A glutamate on a target helix meets a tyrosine, an arginine and a leucine from the first binding loop of a nanobody. The target is a transposon Tn7 transposition protein TnsD C-terminal domain-containing protein, possibly a single domain of it.

Target sequence: MSTLIRPELSETNRYWIEKHRYYELKHFCLQYPLWRHAYNSLIDYPGSWPQLVPPCKTNVVSDSVTKHIDERLYYADRMKMVERVAKETDEELSCYILEAITEGISYDHLKARTGIPCCKDVYYDLYRRFFWLLNKERQ

Starting nanobody (VHH): EVQLVESGGGLVQPGRSLTLSCAASGFYFRLSVMGWYRQAPGKQRELVAAIYYDGERYADSVKGRFTISRDNAKNSIYLQMNSLRPEDTALYYCAAQYLIDVPLYWGQGTQVTVSS

Predicted complex (target, then binder):
């Protein structure tokens, strides 16, 4: 696991967020891989991908099936929120931002891993913008 | 534009091995969930194997014989098929979904035929 970045958030920055709120949002995003794993573990229902077994032939939806649909929507909604905010932050760099924020990796690690086509200063401006936008989304 | 290009299919004898490849482009590969499906003539398309961020799944009929793998540097996934049987004969498709709200993308398929 890479070292987490703890950028200083100046009150004069246009994307300023109160410190405890920032840490709340940061830890919310770090759960994304757990949501993805849980979502993928529940994808054996119609319209889901991938399916490893044929759907059961039955006239009656069991409580188990209904519970899995509800849990899948819970995780999907959270992933969609983070993905949407990443796209709103910067459409061209959204997937780089998403990977870095959800995995908690630094710009230097992200650059080495992915070749993100921007400099460190631009990236961290987008990083602050991401959390500023997420703060508005998660009232 | 999203492209998934399968290769490596062919005619092989029972008990032999074959490796399928799928080269991906047009989307952020590193975040994708990818897999292999197959469809035999007159049958429904079925999942063979899938690879997630941190896990793999296999159909019961291929478990222990087939192995899915991913190479992020080459934007590719692979299916190593060992101990092939005539019932593995099918058109094999690569499939991908890189974000939860993006539709599932399909390749054109590569034919695998297992016969004496």
């Amino acid at each position: 696991m890479s070292t987490l970045i703890r950028p200083e958030l100046s009150e004069t920055n246009r994307y300023w967020i109160e410190k405890h709120r920032y840490y709340e949002l940061k830890h919310f995003c770090l759960q994304y891989p757990l949501w993805r794993h849980a979502y993928n573990s529940l994808i054996d229902y119609p319209g889901s991908w991938p399916q490893l077994v044929p759907p059961c032939k039955t006239n009656v939806v069991s409580d188990s099936v209904t519970k899995h649909i509800d849990e899948r929507l819970y995780y999907a909604d959270r992933m969609k929120m983070v993905e949407r905010v990443a796209k709103e932050t910067d459409e061209e760099l959204s997937c780089y931002i998403l990977e870095a924020i959800t995995e908690g990796i630094s710009y230097d690690h992200l650059k080495a891993r992915t070749g993100i086509p921007c400099c460190k200063d631009v990236y961290y401006d987008l990083y602050r913008r991401f959390f500023w936008l997420l703060n508005k989304e998660r009232q | 534009e999203v492209q998934l290009v399968e290769s490596g299919g062919g005619l092989v004898q029972p008990g032999r091995s074959l490796t399928l490849s799928c080269a991906a482009s047009g989307f952020y590969f590193r975040l994708s969930v990818m897999g292999w499906y197959r469809q035999a003539p007159g049958k429904q398309r079925e999942l063979v194997a899938a690879i997630y961020y941190d896990g793999e799944r296999y159909a019961d009929s291929v478990k222990g014989r087939f192995t899915i793998s991913r190479d992020n540097a080459k934007n590719s996934i692979y299916l190593q098929m060992n101990s092939l049987r005539p019932e593995d004969t099918a058109l094999y498709y690569c499939a991908a979904q890189y974000l939860i709200d993006v539709p599932l993308y399909w390749g054109q398929g590569t034919q695998v035929t297992v016969s004496s």

Numbering runs sequentially along each chain, without an antibody scheme. The glutamate is target Glu99, and its CDR1 partners are Tyr28, Arg30 and Leu31. The binder's CDR2 reaches target Asn40, Asp44 and Glu103, CDR3 lies against target Met79, Lys80 and Glu83, and several binder side chains gather around target Trp49. Nothing here is measured: every structure and binding outcome is a prediction.

## Variant 1: V33H/Y98H

Binder Val33 in CDR1 rests on target Trp49, and Tyr98 in CDR3 on target Cys95. With histidine at both positions, the variant ranks higher and becomes the baseline. His33 keeps the tryptophan contact and adds target Arg36, while His98 only grazes target Arg36 and Cys95. The longer reach of His33 may contribute, but neither mutation is tested alone.

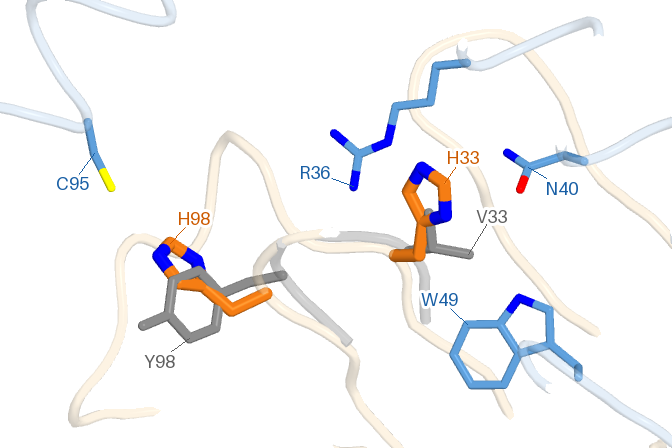
V33H/Y98H near target Arg36, Asn40, Trp49 and Cys95, with old side chains gray, new ones orange and target residues blue. In every panel, a dashed line is a polar contact in that particular model; the text goes by what most predictions agree on, which may be fewer bonds.

## Variant 2: A50L/A96I

Ala50 in CDR2 touches target Trp49, whereas Ala96 in CDR3 has no consistent target partner. Enlarging both is expected to hurt, and the baseline stands. Leu50 still meets Trp49 and Ile96 gains nothing. The binder shifts, costing Arg30 its salt bridge to target Glu99 and Tyr28 its contact with target Tyr96. The added bulk may disturb how CDR1 is seated.

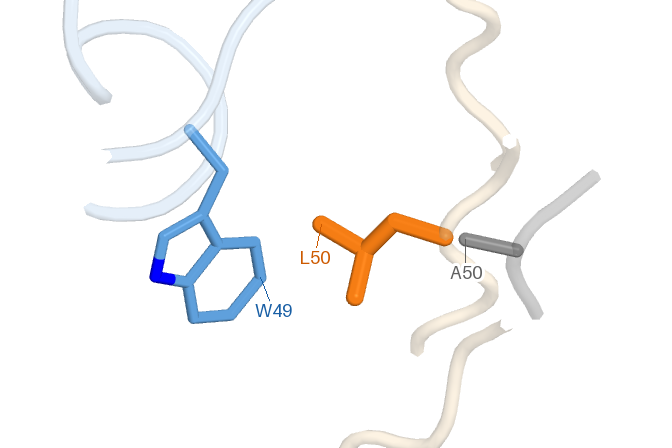
A50L beside target Trp49.

## Variant 3: R30Y/L31F

Binder Arg30 forms a salt bridge with target Glu99 and lies against Arg113 and Thr114. Its neighbor Leu31 nestles among target Cys95, Leu98 and Glu99. Making both aromatic ranks far lower, and the pair is dropped. The complex cannot be modelled reliably, so lost charge pairing and crowding are only plausible causes.

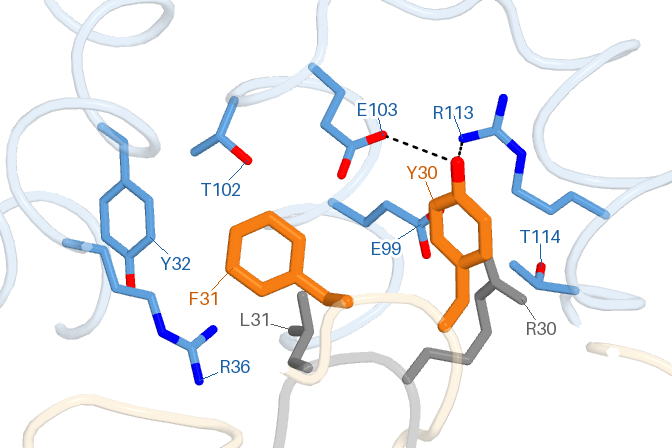
R30Y/L31F with target residues including Arg36, Glu99 and Arg113.

## Variant 4: R30Y

Tyrosine again replaces the binder arginine paired with target Glu99, this time with Leu31 intact. The variant is predicted to bind far more weakly than the baseline, and its placement is uncertain. R30Y is thus enough for a large drop, probably because tyrosine cannot supply the salt bridge.

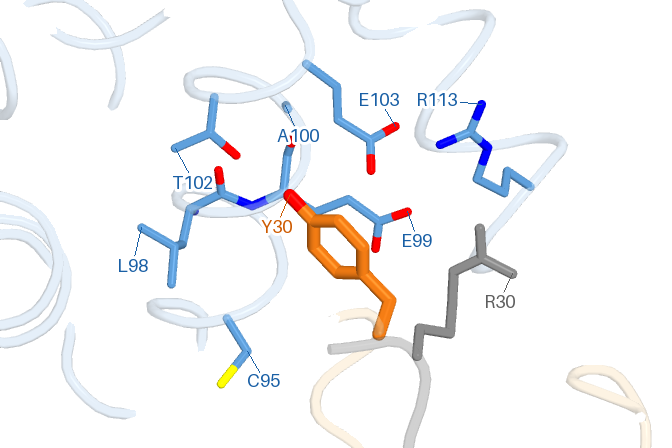
R30Y overlaid on the baseline pose, near target Glu99, Thr102, Glu103 and Arg113.

## Variant 5: Y52T/L99E

Tyr52 in CDR2 contacts target Asn40 and Trp49, hydrogen bonding to the latter, and Leu99 in CDR3 leans on target Glu83. The double mutation ranks lower and is not kept. In a shifted pose, Thr52 hardly reaches Trp49, while the new binder glutamate pairs with target Lys87. That salt bridge apparently fails to repay the lost packing, though the mutations' effects cannot be separated.

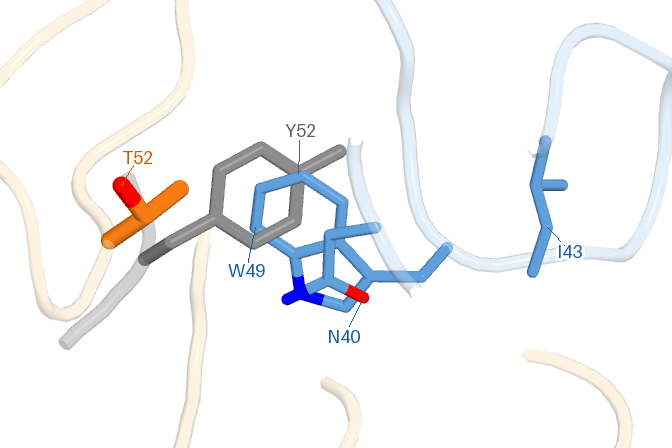
Y52T beside target Asn40, Ile43 and Trp49.

## Variant 6: Y28A

Binder Tyr28 lays its ring on target Cys95 and Tyr96 and hydrogen bonds to Glu99. Trimming it to alanine is expected to hurt badly, so the tyrosine stays. No dependable pose emerges, but a methyl group presumably replaces neither the ring's packing nor the hydrogen bond.

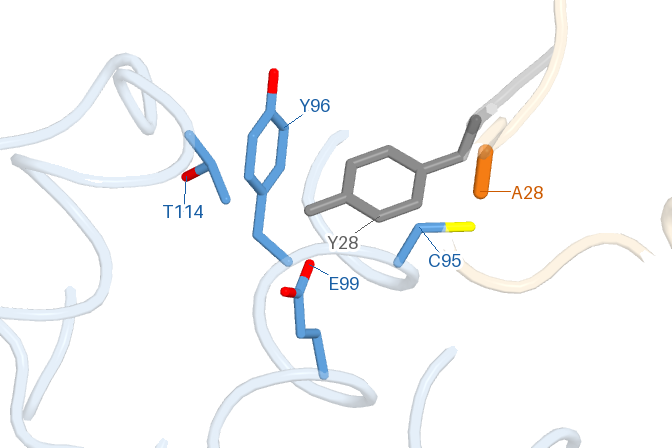
Y28A overlaid on the baseline pose, with target Cys95, Tyr96, Glu99 and Thr114.

## Variant 7: R30D

This mutation reverses the charge of binder Arg30, which pairs with target Glu99 but also sits near the positive target Arg113. The result ranks far below the baseline, with no trustworthy contacts to inspect. Any attraction to Arg113 seems outweighed by losing the salt bridge and placing an acid near Glu99.

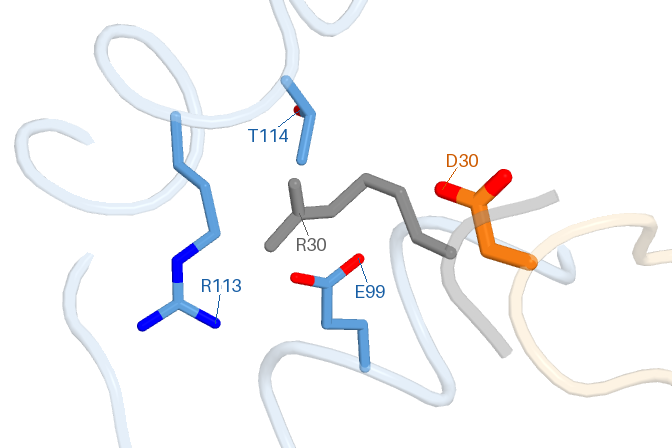
R30D with target Glu99, Arg113 and Thr114.

## Variant 8: L104Y

Leu104, late in CDR3, sits against target Trp49 and Pro50. With tyrosine there, the nanobody is predicted to bind more tightly, and L104Y joins the baseline. The ring lies on Pro46 and Gly47 of the target. As the pose adjusts, binder Tyr52 gains target Pro33 and framework Tyr37 leaves target Trp49. Aromatic rings pack well against proline and exposed backbone, which may explain the gain.

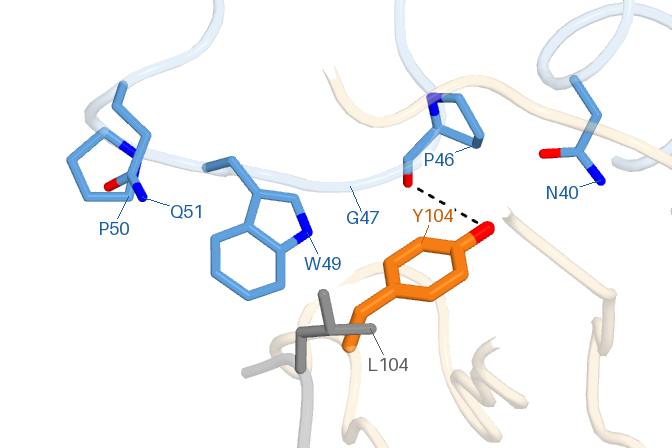
L104Y among target residues including Pro46, Gly47, Trp49 and Pro50.

## Variant 9: H33I/I100L

Binder His33 now hydrogen bonds to target Asn40. Ile100 in CDR3 fits among target Tyr39, Met79, Lys80 and Glu83, with a backbone hydrogen bond to that glutamate. Changing both ranks lower, leaving the baseline as it is. The binder moves, Ile33 meets target Arg36 in place of Asn40, and Leu100 stays in the pocket but loses Glu83. Either missing hydrogen bond could contribute.

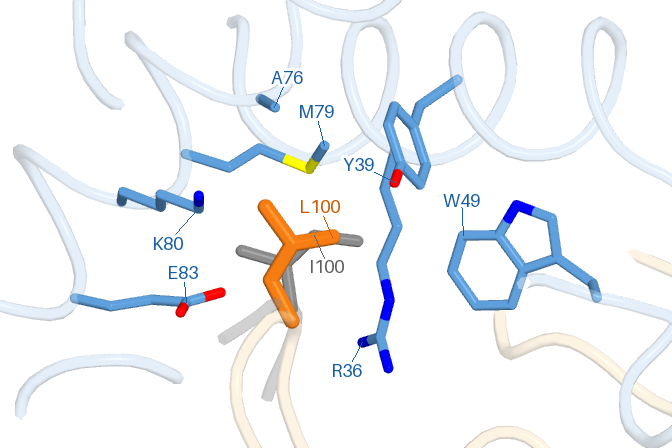
I100L with target Tyr39, Ala76, Met79, Lys80 and Glu83.

## Variant 10: Y52R

In the baseline, binder Tyr52 rests against target Pro33 and Arg36. Arginine here is predicted to bind much more weakly and is set aside. In the altered pose it touches target Asn40 and forms a salt bridge with Asp44, and binder Asp54 hydrogen bonds to target His37. These polar gains seem a poor trade for the ring's packing, and binder Arg30 also loses packing against target Glu99.

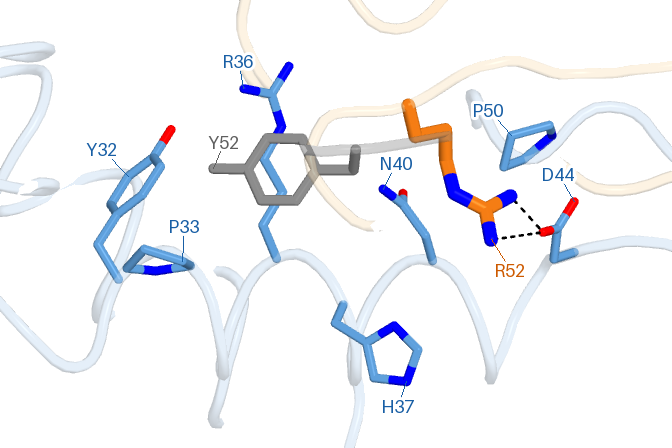
Y52R near target Pro33, Arg36, His37, Asn40 and Asp44.

## Variant 11: R30L/Y104G

Binder Arg30 holds its salt bridge to target Glu99, and Tyr104 covers target Pro46 and Gly47. Together the mutations rank far below the baseline. The binder's position is unresolved. Removing a charge at one site and a ring at another could each do harm, in unknown shares.

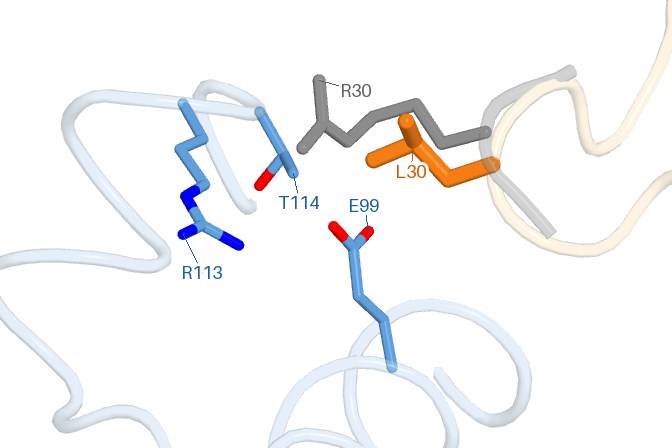
R30L overlaid on the baseline pose, beside target Glu99, Arg113 and Thr114.

## Variant 12: Y52F/Y104T

Both binder tyrosines lie on target prolines, Tyr52 at Pro33 and Tyr104 at Pro46. Replacing them is expected to hurt, and both are retained. Phe52 moves to target Trp49 and Thr104 to target Pro50, while framework Tyr37 loses target Pro46. The rearrangement could stem from the missing hydroxyl at 52, the missing ring at 104, or both.

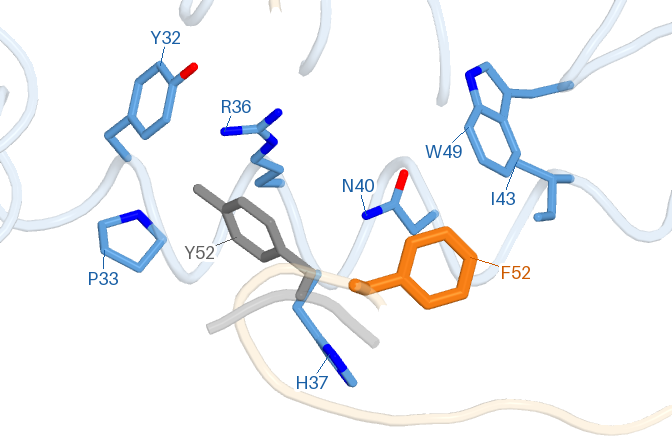
Y52F near target Pro33, Arg36, His37 and Trp49.

## Variant 13: D101Y

Asp101 in CDR3 makes a salt bridge with target Lys80. The tyrosine variant ranks lower and is not carried forward. Tyr101 still lies against the lysine, and target Cys95 trades contact with binder Leu31 for His98. The likely cost is the charge pair, which a neutral ring cannot provide.

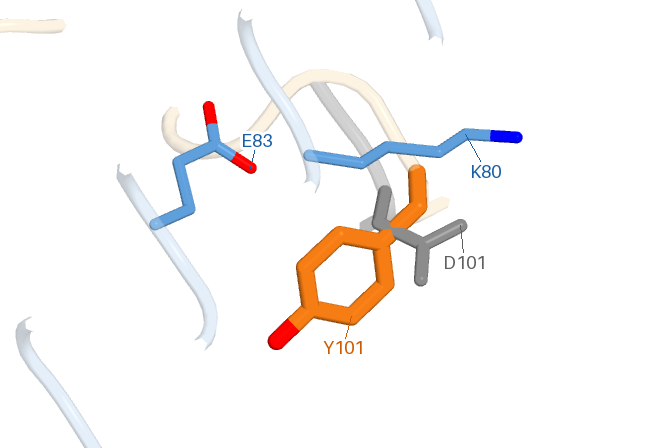
D101Y beside target Lys80 and Glu83.

## Variant 14: V102E

Val102 in CDR3 makes no lasting contact with the target. Glutamate here is expected to help, and V102E enters the baseline. Glu102 finds no steady partner either, although binder His98 gains a backbone hydrogen bond to target Arg36. Direct contacts do not explain the result, and an effect on loop shape is only a possibility.

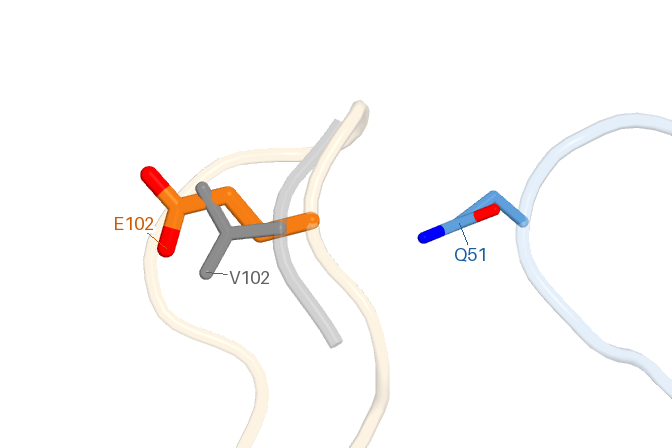
V102E with target Gln51.

## Variant 15: Y28M

Binder Tyr28 spans target Cys95, Tyr96 and Glu99, still hydrogen bonding to the glutamate. With methionine, the design is predicted to bind more weakly than the baseline. Met28 does not settle on the target, and binder Phe27 takes over Cys95 and Tyr96. In that shift, binder Arg30 loses its salt bridge and Leu31 leaves target Cys95 and Leu98. The tyrosine appears to keep CDR1 aligned.

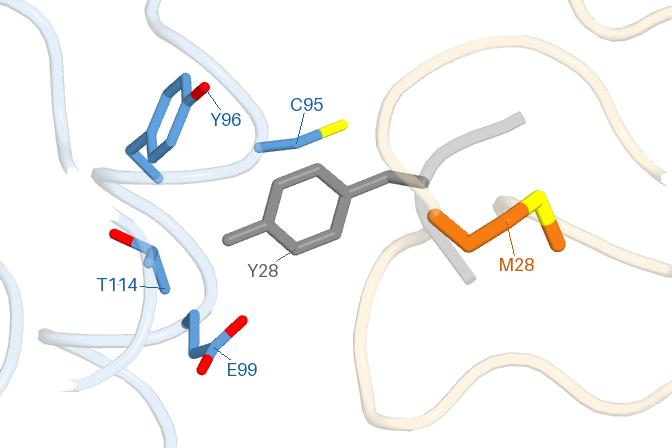
Y28M with target Cys95, Tyr96, Glu99 and Thr114.

## Variant 16: Y28F/Y104L

Binder Tyr28, hydrogen bonded to target Glu99, gives up its hydroxyl, and Tyr104, on target Pro46, returns to leucine. This combination ranks far lower and is discarded. Phe28 keeps target Cys95 and Tyr96 but loses Glu99, Leu104 merely brushes target Gly47, and binder Leu31 slips off target Leu98. Variant 8 suggests that Leu104 carries some cost, so the hydroxyl cannot take all the blame.

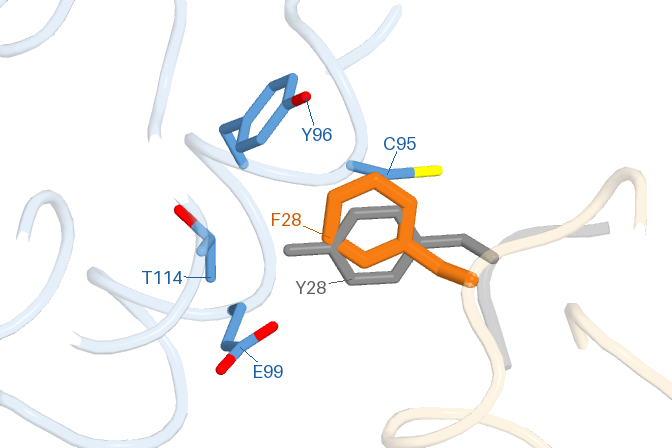
Y28F beside target Cys95, Tyr96, Glu99 and Thr114.

## Variant 17: H98D

Binder His98 engages target Arg36 through a backbone hydrogen bond. Aspartate ranks lower, so histidine remains. The bond survives, but binder Asp101 now sits close to the similarly charged target Glu83. Another acid in an already acidic CDR3 may add repulsion, though the contacts change too little to be sure.

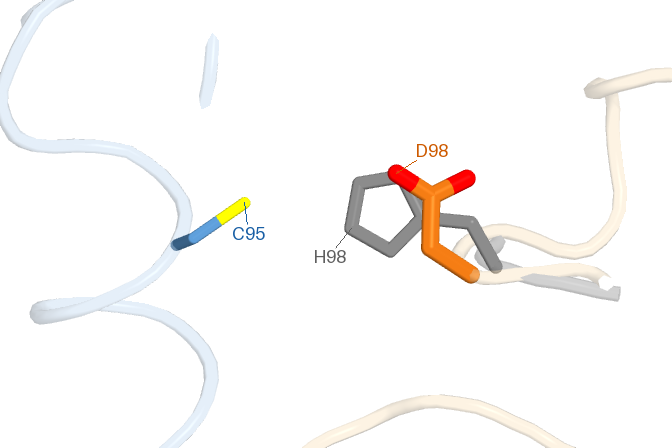
H98D near target Cys95.

## Variant 18: H98E/I100W

Binder His98 has its backbone bond to target Arg36, and Ile100 is enclosed by target Arg36, Tyr39, Met79, Lys80 and Glu83. The double mutant is predicted to bind far more weakly, and the baseline holds. No reliable arrangement of the complex is found. Tryptophan may overfill the pocket, and glutamate may share the drawback of aspartate at 98.

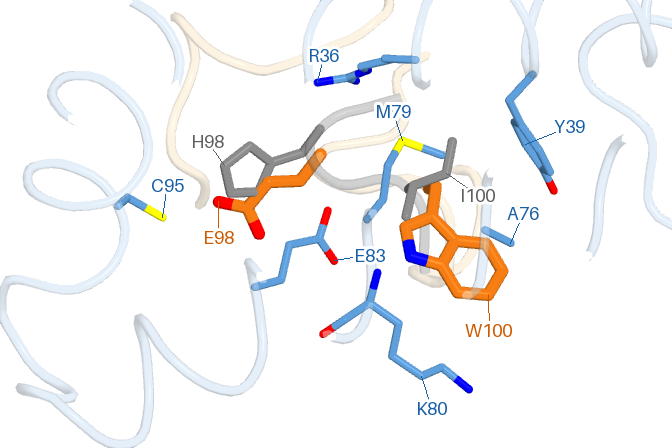
H98E/I100W with target residues including Arg36, Tyr39, Met79, Glu83 and Cys95.

## The final design and what the target favors

The best design is variant 14, carrying V33H/Y98H/V102E/L104Y. It ranks far higher than the start, and its interface is predicted with confidence.

Final sequence: EVQLVESGGGLVQPGRSLTLSCAASGFYFRLSHMGWYRQAPGKQRELVAAIYYDGERYADSVKGRFTISRDNAKNSIYLQMNSLRPEDTALYYCAAQHLIDEPYYWGQGTQVTVSS

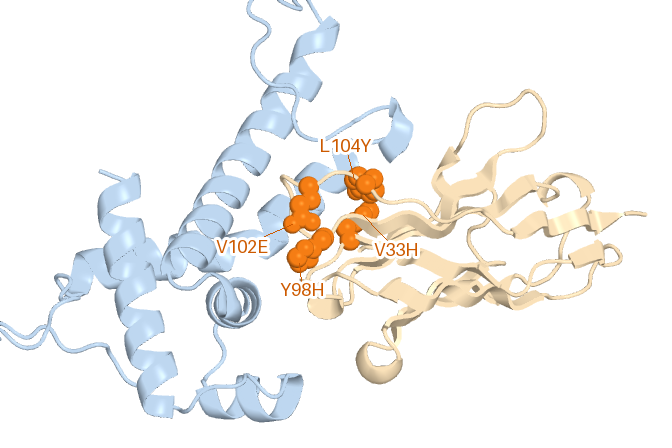
The final complex, with the target pale blue, the binder pale orange and side chains that differ from the start as orange spheres.

The predictions favor a CDR1 built around target Glu99: tyrosine at 28 to pack and hydrogen bond, arginine at 30 for the salt bridge, and Leu31 against target Cys95 and Leu98. Every variant lacking Arg30 ranks far lower, despite that residue's closeness to target Arg113.

In CDR3, they favor aspartate at 101 opposite target Lys80 and tyrosine at 104 on target Pro46, with glutamate at 102 helping for unclear reasons. In CDR2, they favor tyrosine at 52 against target Pro33 and Arg36. Binder Ile100 in the pocket by target Tyr39 and Met79, and binder His33 at target Asn40, also look well suited, though both are changed only in double mutants.

On the binder, the predictions argue against removing the tyrosine rings at 28, 52 and 104, giving up the charges at 30 and 101, placing an acid at 98, or enlarging 50 and 96 together. New salt bridges that come at the expense of existing packing are not expected to pay off.